The binder covers a surface of Endonuclease III from Alphaproteobacteria that runs from a C-terminal helix across neighbouring strands and loops, mixing nonpolar side chains with charged and polar ones. The binder is a 72-residue miniprotein that lays two helices against it.

Target sequence: MNSASSVFFRSATAAPKEAGAYALLISLPAPLAVKAGSNRASLAAGFYLYCGSARGPGGLAARVARHMRREKRAHWHVDQITCAGEVLGAFVFPGGDECAINVALADLPTPLDGFGSSDCRRCRSHLRYWAKGLRLPRGFEAESLGMVLEAAQHML

Starting binder: MEEKIKKLKDLREKHRRAMEFHRQALRKLDESKDKKEIDKLEKLLVILVEAIIFVYFAAEDVYEEIEKEAAQ

The predicted pose of the binder on its target:
Amino acid sequence: MNSASSVFFRSATAAPKEAGAYALLISLPAPLAVKAGSNRASLAAGFYLYCGSARGPGGLAARVARHMRREKRAHWHVDQITCAGEVLGAFVFPGGDECAINVALADLPTPLDGFGSSDCRRCRSHLRYWAKGLRLPRGFEAESLGMVLEAAQHML
Amino acid sequence: MEEKIKKLKDLREKHRRAMEFHRQALRKLDESKDKKEIDKLEKLLVILVEAIIFVYFAAEDVYEEIEKEAAQ
Repeated sequence: MNSASSVFFRSATAAPKEAGAYALLISLPAPLAVKAGSNRASLAAGFYLYCGSARGPGGLAARVARHMRREKRAHWHVDQITCAGEVLGAFVFPGGDECAINVALADLPTPLDGFGSSDCRRCRSHLRYWAKGLRLPRGFEAESLGMVLEAAQHML
Repeated sequence: MEEKIKKLKDLREKHRRAMEFHRQALRKLDESKDKKEIDKLEKLLVILVEAIIFVYFAAEDVYEEIEKEAAQ
């Protein structure tokens, strides 16, 4: 995972327009009932990774932009989660394969079988629950939180 | 115990504020055509995502401490 040339994009305008695969980082602020076919689960609040691919017009940039919109007509399984929570960004892999990304994340729990994987024979689910495994970016401190919120207040 | 409950509530409110600012920043970014404004918004988004992740896990740590004390 660390040796691939993946880049984390926090906005769709910076993402590449090539085709490829991605892993969405999704923040879910409260528990959510979800379904995939006849399977159902109650997702806990927290962070999730969802693996997908983008092969249509506009490539990765267009697909990430769609996922970052909250107001959209539900089409994919992941829309249940991105409409209820927030997409914080996406790891993108130009030319990549969504099932390969999902296999690389095999140590993370899959809270709902069949979620986003109906066309994939290898994967039981493309939705992973992100526990305390991810490290914060270098050097973020508790003292910085207040400064960030104040900066946001002034700019927005 | 009561101090930790207050801390948890404060952290959860800060998380809520950060998430709302994130939504607002993305909305403004989508509307903007000013390259200078776009650059500033993208830099803000970098630190907002860091803050969101930090404050979420800070709140989870406090919650776990509260649960341990309640189990005694």

All structures here are computed, and every binding outcome is inferred from them rather than measured. Each mutant is compared with the parent sequence, the best design up to that point. Substitutions always refer to the binder.

Problem: How does I47L/F54Y, a pair of substitutions in helix 2, compare with the starting binder?

Solution: Predicted binding is much stronger, and this mutant becomes the parent sequence. L47 rests on target V148, as the isoleucine does. Y54 keeps the phenylalanine's contacts with target F140, E141 and A142, reaches L145 as well, and hydrogen-bonds to the A142 backbone. Elsewhere, binder H22 gains a hydrogen bond to the backbone of target L88. The tyrosine hydroxyl plausibly adds a polar anchor without sacrificing ring packing, but neither substitution is tested alone.

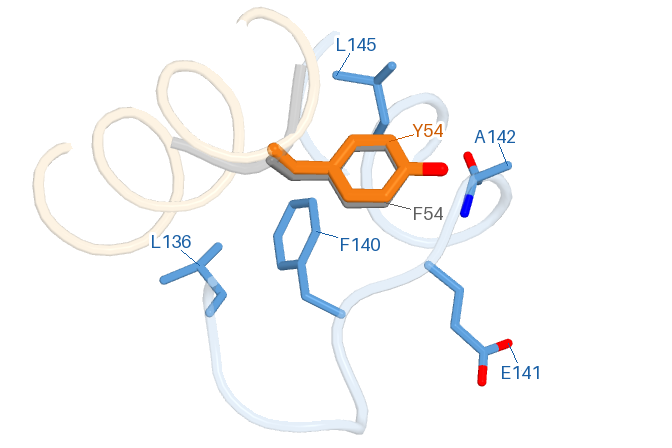
F54Y near target F140, A142 and L145, with the old side chain gray, the new one orange and target residues blue. Here and below, any dashes link polar atoms that lie close in one sampled model; only those that persist from model to model count as bonds in the text.

Problem: What does M19H/Q24K do in helix 1?

Solution: The modelled interaction gets weaker. M19 lies against target E86 and L88, whereas histidine leaves L88 and hydrogen-bonds to target S27. Binder H22 also switches its hydrogen bond from the target's L88 backbone to E86. Position 24 touches target L156 either way. A looser hold on L88 may be the cost, though the two substitutions cannot be separated.

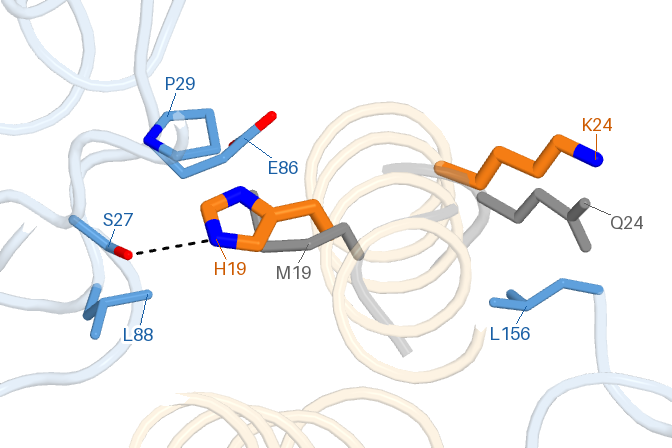
M19H/Q24K with target S27, E86, L88 and L156.

Problem: How does M19F, an aromatic replacement for the same methionine, fare?

Solution: It is predicted to diminish binding. Phenylalanine still touches target E86 and L88 and adds S27, so the contacts do not explain the decline. Flexible methionine may simply fit better than either ring.

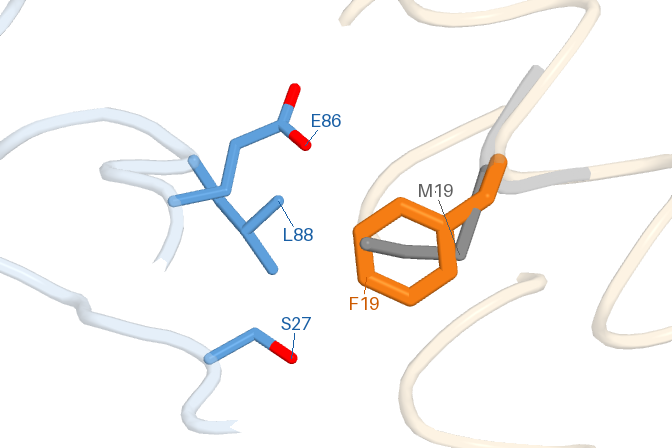
M19F beside target S27, E86 and L88.

Problem: What happens when H22D puts an acid in helix 1?

Solution: Predicted binding is weaker. Aspartate forms a salt bridge with target R10 but gives up the histidine's packing and backbone hydrogen bond at target L88. Binder M19 also loses target E86 and L88. The new charge pair apparently cannot replace that close fit against the strand.

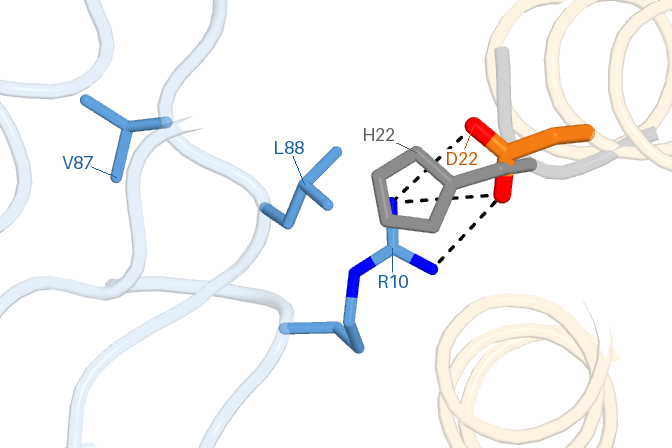
H22D with target R10, V87 and L88.

Problem: What follows from F21L, which trades a helix 1 ring for an aliphatic side chain?

Solution: This mutant is expected to be a weaker binder. Leucine meets the same target residues as phenylalanine, L149, A152, Q153 and L156, while binder L48 moves from target V148 to A152. The smaller side chain probably covers this helical face less fully.

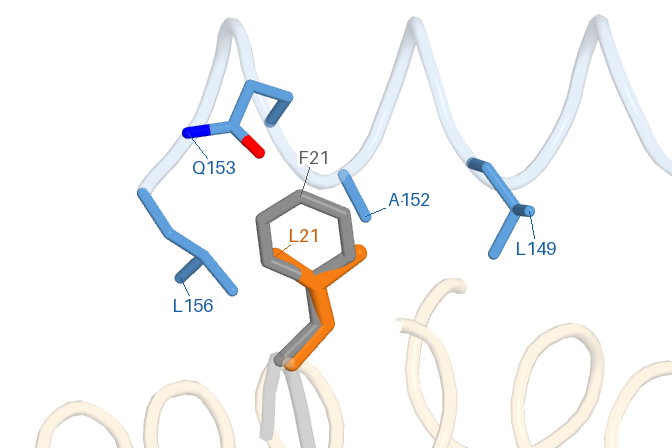
F21L against target L149, A152, Q153 and L156.

Problem: What about F21L/E50W, with a substitution in each helix?

Solution: The modelled interaction gets much weaker. L21 keeps its neighbours, but where E50 touches target L136 and F140, tryptophan meets target A104, L105 and P137 and hydrogen-bonds to the A104 backbone. The binder shifts, and its H22 loses the hydrogen bond to target L88. Since F21L alone costs less, the bulky tryptophan likely adds to the damage.

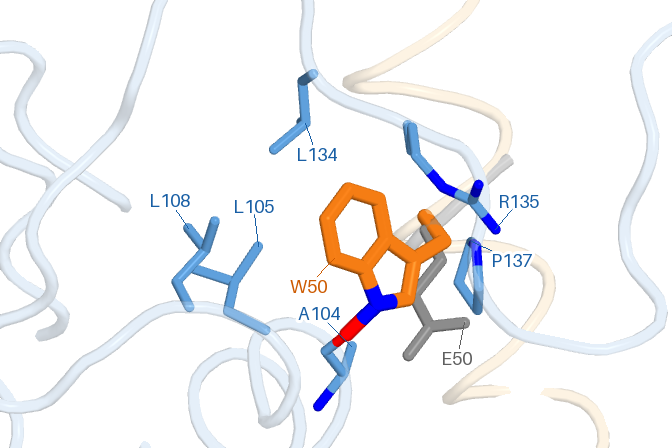
E50W near target A104, L105 and P137, with the old binder laid onto the new pose.

Problem: How does F21Y/A51L, which enlarges a side chain on each helix, perform?

Solution: It is predicted to diminish binding sharply. Y21 retains the phenylalanine's contacts. A51 sits against target F140 and V148, while leucine meets L145, V148 and L149 there. Binder Y54 loses target F140, E141 and its hydrogen bond to A142. Crowding by leucine is a reasonable inference, although a cost from F21Y cannot be excluded.

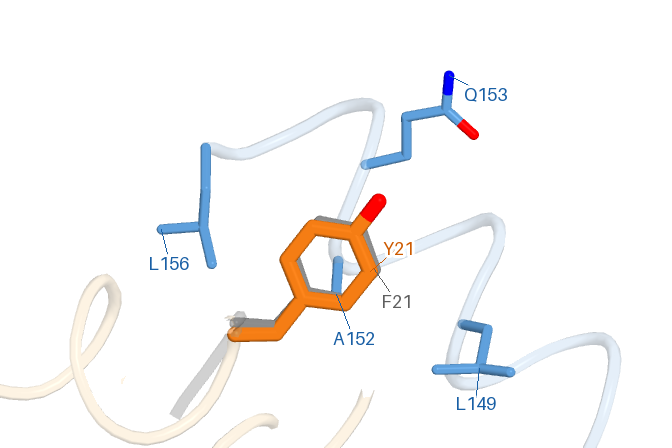
F21Y with target L149, A152, Q153 and L156.

Problem: What is the effect of F21I on its own?

Solution: Predicted binding is far weaker. Isoleucine keeps target L149 and A152 but no longer reaches Q153 or L156, and binder K14 and L44 also lose contacts on that helix. Branching close to the backbone seems to make it a poorer stand-in for the ring than leucine.

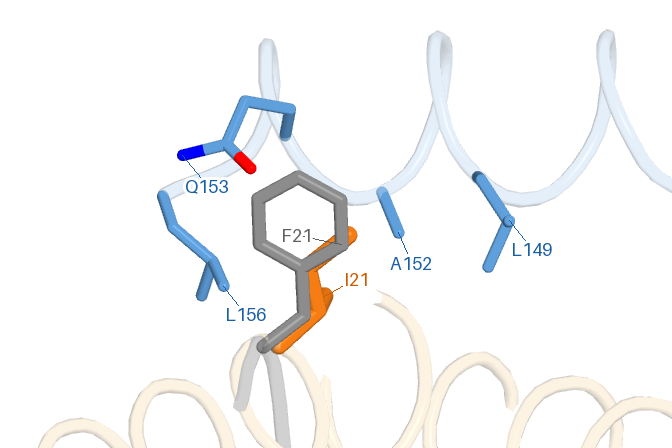
F21I beside target L149, A152, Q153 and L156.

Problem: How does I52L/Y54V in helix 2 compare with the parent sequence?

Solution: It is expected to be a much weaker binder. In the parent, I52 touches target F47 and L88, and Y54 packs and hydrogen-bonds around target A142. The mutant cannot be placed reliably, so its contacts are unknown. Valine lacks both ring and hydroxyl, but the altered branching at position 52 could matter too.

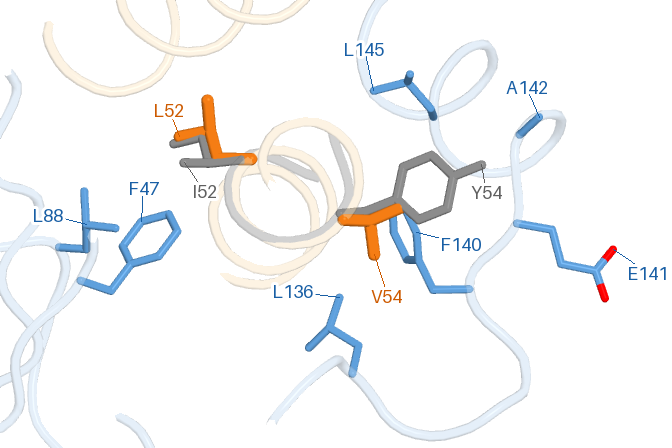
I52L/Y54V laid onto the earlier design's pose, near target F47, L88, F140 and A142.

Problem: What happens when E60L removes a charge from helix 2?

Solution: The modelled interaction gets weaker. Both glutamate and leucine only graze target K132, so the contacts offer no clear explanation. Losing a longer-range attraction to that lysine is one possibility.

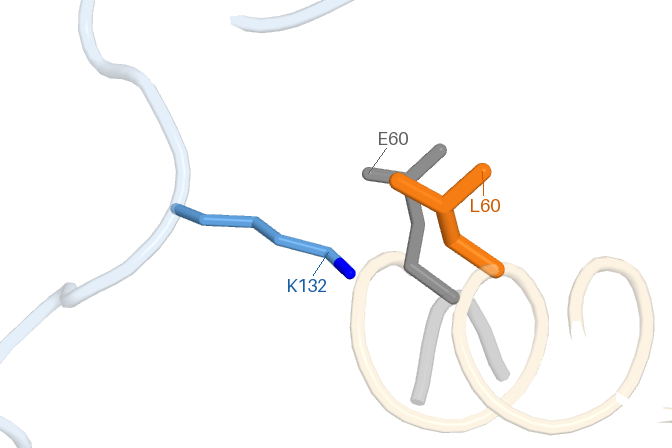
E60L near target K132.

Problem: What does E50D, which keeps the charge on a shorter side chain, do?

Solution: It is predicted to diminish binding. Aspartate retains target F140 but loses L136, and the hydrogen bond from binder H22 to target L88 disappears. Glutamate's length appears to matter, beyond its charge.

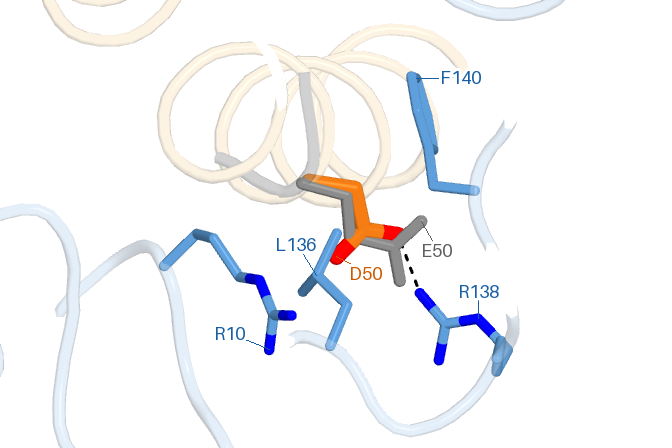
E50D with target L136, R138 and F140.

Problem: How does D61Y, late in helix 2, fare?

Solution: Predicted binding is weaker. D61 forms a salt bridge with target R135, whereas tyrosine finds no lasting partner. The lost charge pair probably outweighs the contacts gained elsewhere.

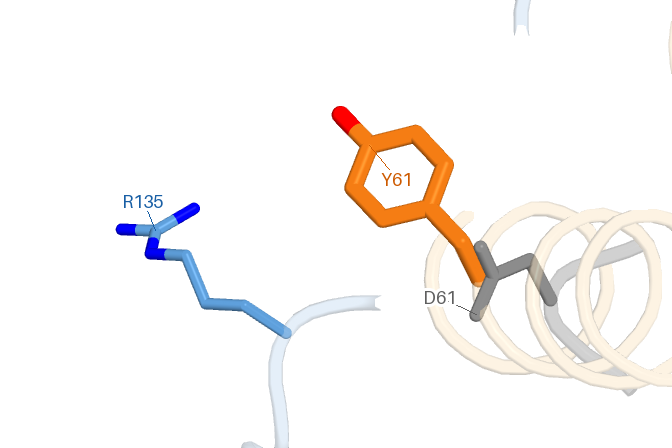
D61Y near target R135.

Problem: What comes of L45F, which adds a ring to helix 2?

Solution: It is predicted to boost binding and joins I47L/F54Y in the parent sequence. Leucine touches only target R10, while phenylalanine spans target F9, R10, S11 and L88. Binder L29 and I38 also gain contact with target T13. The broad ring seems to bridge the target's N-terminal loop and a nearby strand.

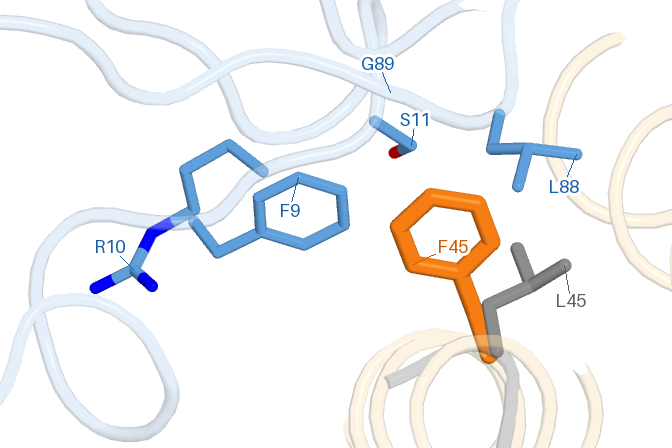
L45F among target F9, R10, S11 and L88.

Problem: What happens when E42R/E50L replaces two glutamates in helix 2?

Solution: The modelled interaction gets far weaker. E42 hydrogen-bonds to the side chain and backbone of target S11 and touches A14, while arginine makes no stable contact. L50 keeps target F140 but adds A104 and P137 as the binder shifts. This echoes the mutant containing E50W, hinting that a hydrophobic residue here favors another placement, though neither case isolates it.

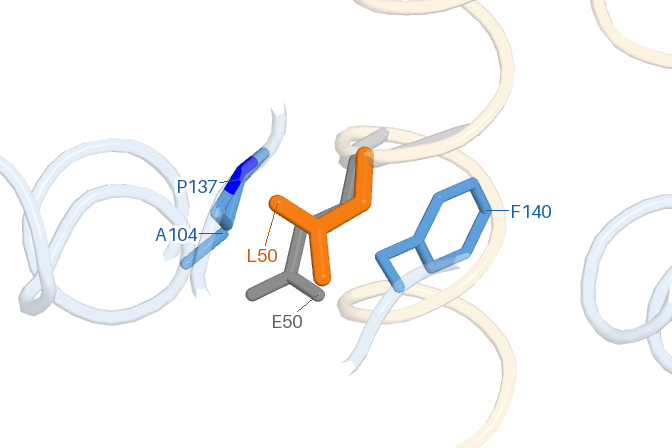
E50L near target A104, P137 and F140, with the old binder superimposed on the new pose.

Problem: How does L26N/E42I, making helix 1 more polar and helix 2 less so, perform?

Solution: This mutant is expected to be a far weaker binder. In the parent, L26 lies on target M68 and E42 bonds to target S11, but the mutant has no dependable bound arrangement. Asparagine is a poor match for methionine, and isoleucine's side chain cannot hydrogen-bond, so either could be responsible.

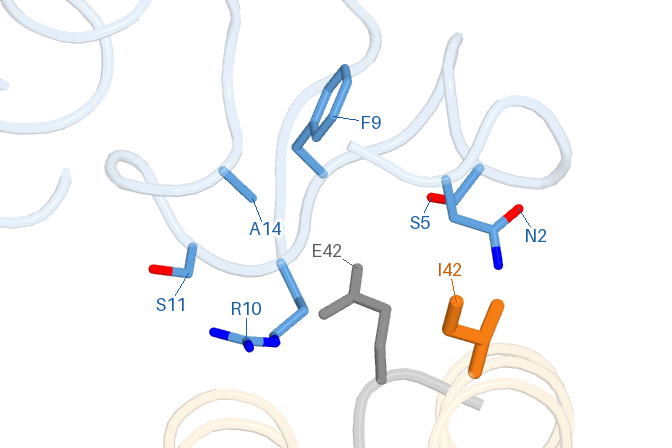
E42I with target R10, S11 and A14.

Problem: What is the effect of Y56K in helix 2?

Solution: Predicted binding is much weaker. Y56 rests against target F47, and with lysine the binder's position becomes uncertain. A flexible, charged side chain presumably cannot replace the packing between two aromatic residues.

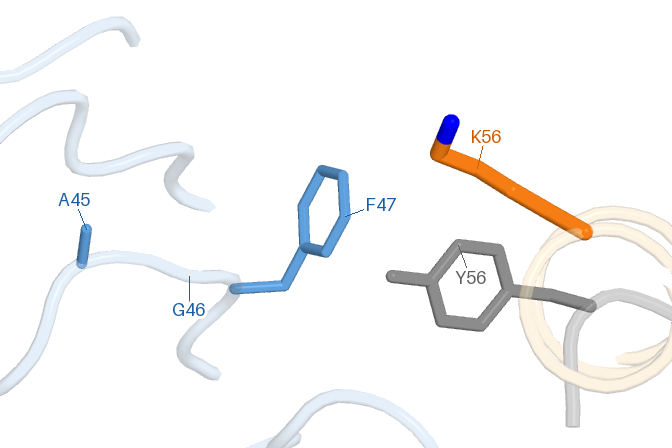
Y56K near target A45, G46 and F47.

Problem: What does I53Y do, one helical turn away?

Solution: It is predicted to diminish binding. Tyrosine keeps the isoleucine's contacts with target F47 and W130 and hydrogen-bonds to the backbone of target L134, but loses L136. Compact nonpolar packing appears to be worth more here than the added bond.

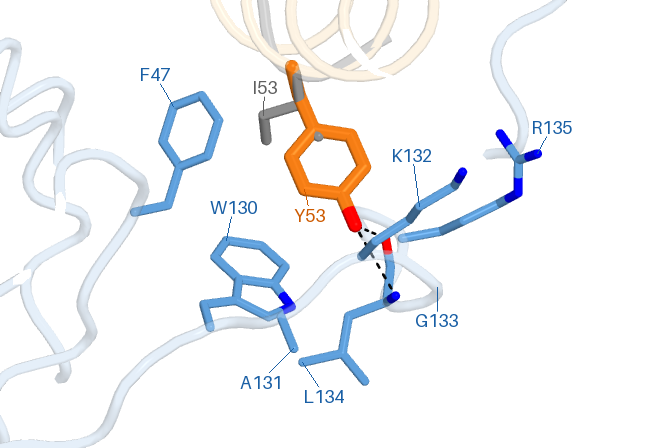
I53Y among target F47, W130 and L134.

Problem: How does H22M in helix 1 compare with the parent sequence?

Solution: The modelled interaction gets weaker. Methionine cannot make the histidine's hydrogen bond to target L88 and settles on target F91 and F93 instead. The binder moves, breaking the salt bridge from its R23 to target E86. Together with H22D, this suggests that histidine helps align helix 1 on the strand.

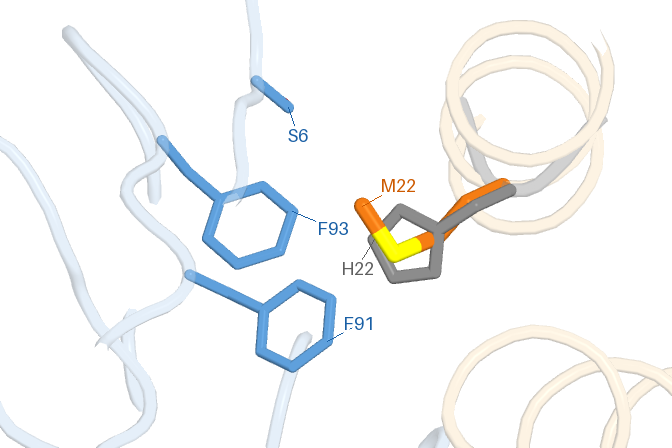
H22M near target S6, F91 and F93, with the old binder laid onto the new pose.

The best design overall carries L45F/I47L/F54Y, and its predicted binding is much stronger than that of the starting binder.

Final sequence: MEEKIKKLKDLREKHRRAMEFHRQALRKLDESKDKKEIDKLEKLFVLLVEAIIYVYFAAEDVYEEIEKEAAQ

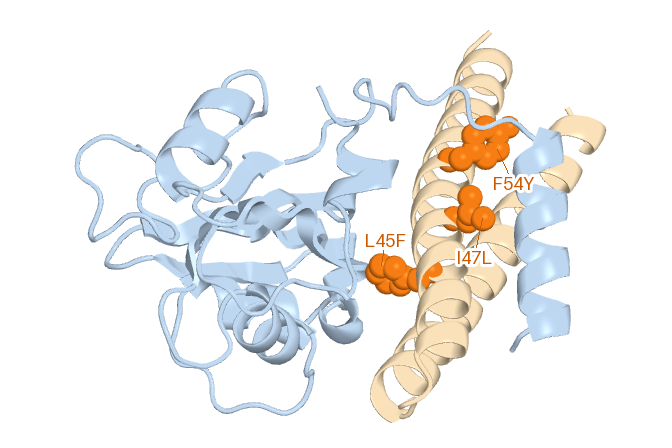
The whole final complex, with the target pale blue, the binder pale orange and side chains that differ from the start as orange spheres.

The predictions favor a broad nonpolar interface built around aromatic binder residues. F21 covers the target's C-terminal helix, F45 links its N-terminal loop to L88, Y54 packs near its F140 while bonding to the A142 backbone, and Y56 meets its F47. Around these rings, the binder does best with flexible methionine at 19, compact isoleucine at 53 and probably small alanine at 51.

They also favor well-placed polar groups: binder H22 at the backbone of target L88, binder D61 opposite target R135, glutamates at binder positions 50 and 60 and, on evidence from paired substitutions only, binder E42 at target S11. They argue against replacing the aromatic anchors with smaller or charged residues, turning these acids hydrophobic, or accepting a new hydrogen bond or salt bridge at the expense of existing packing.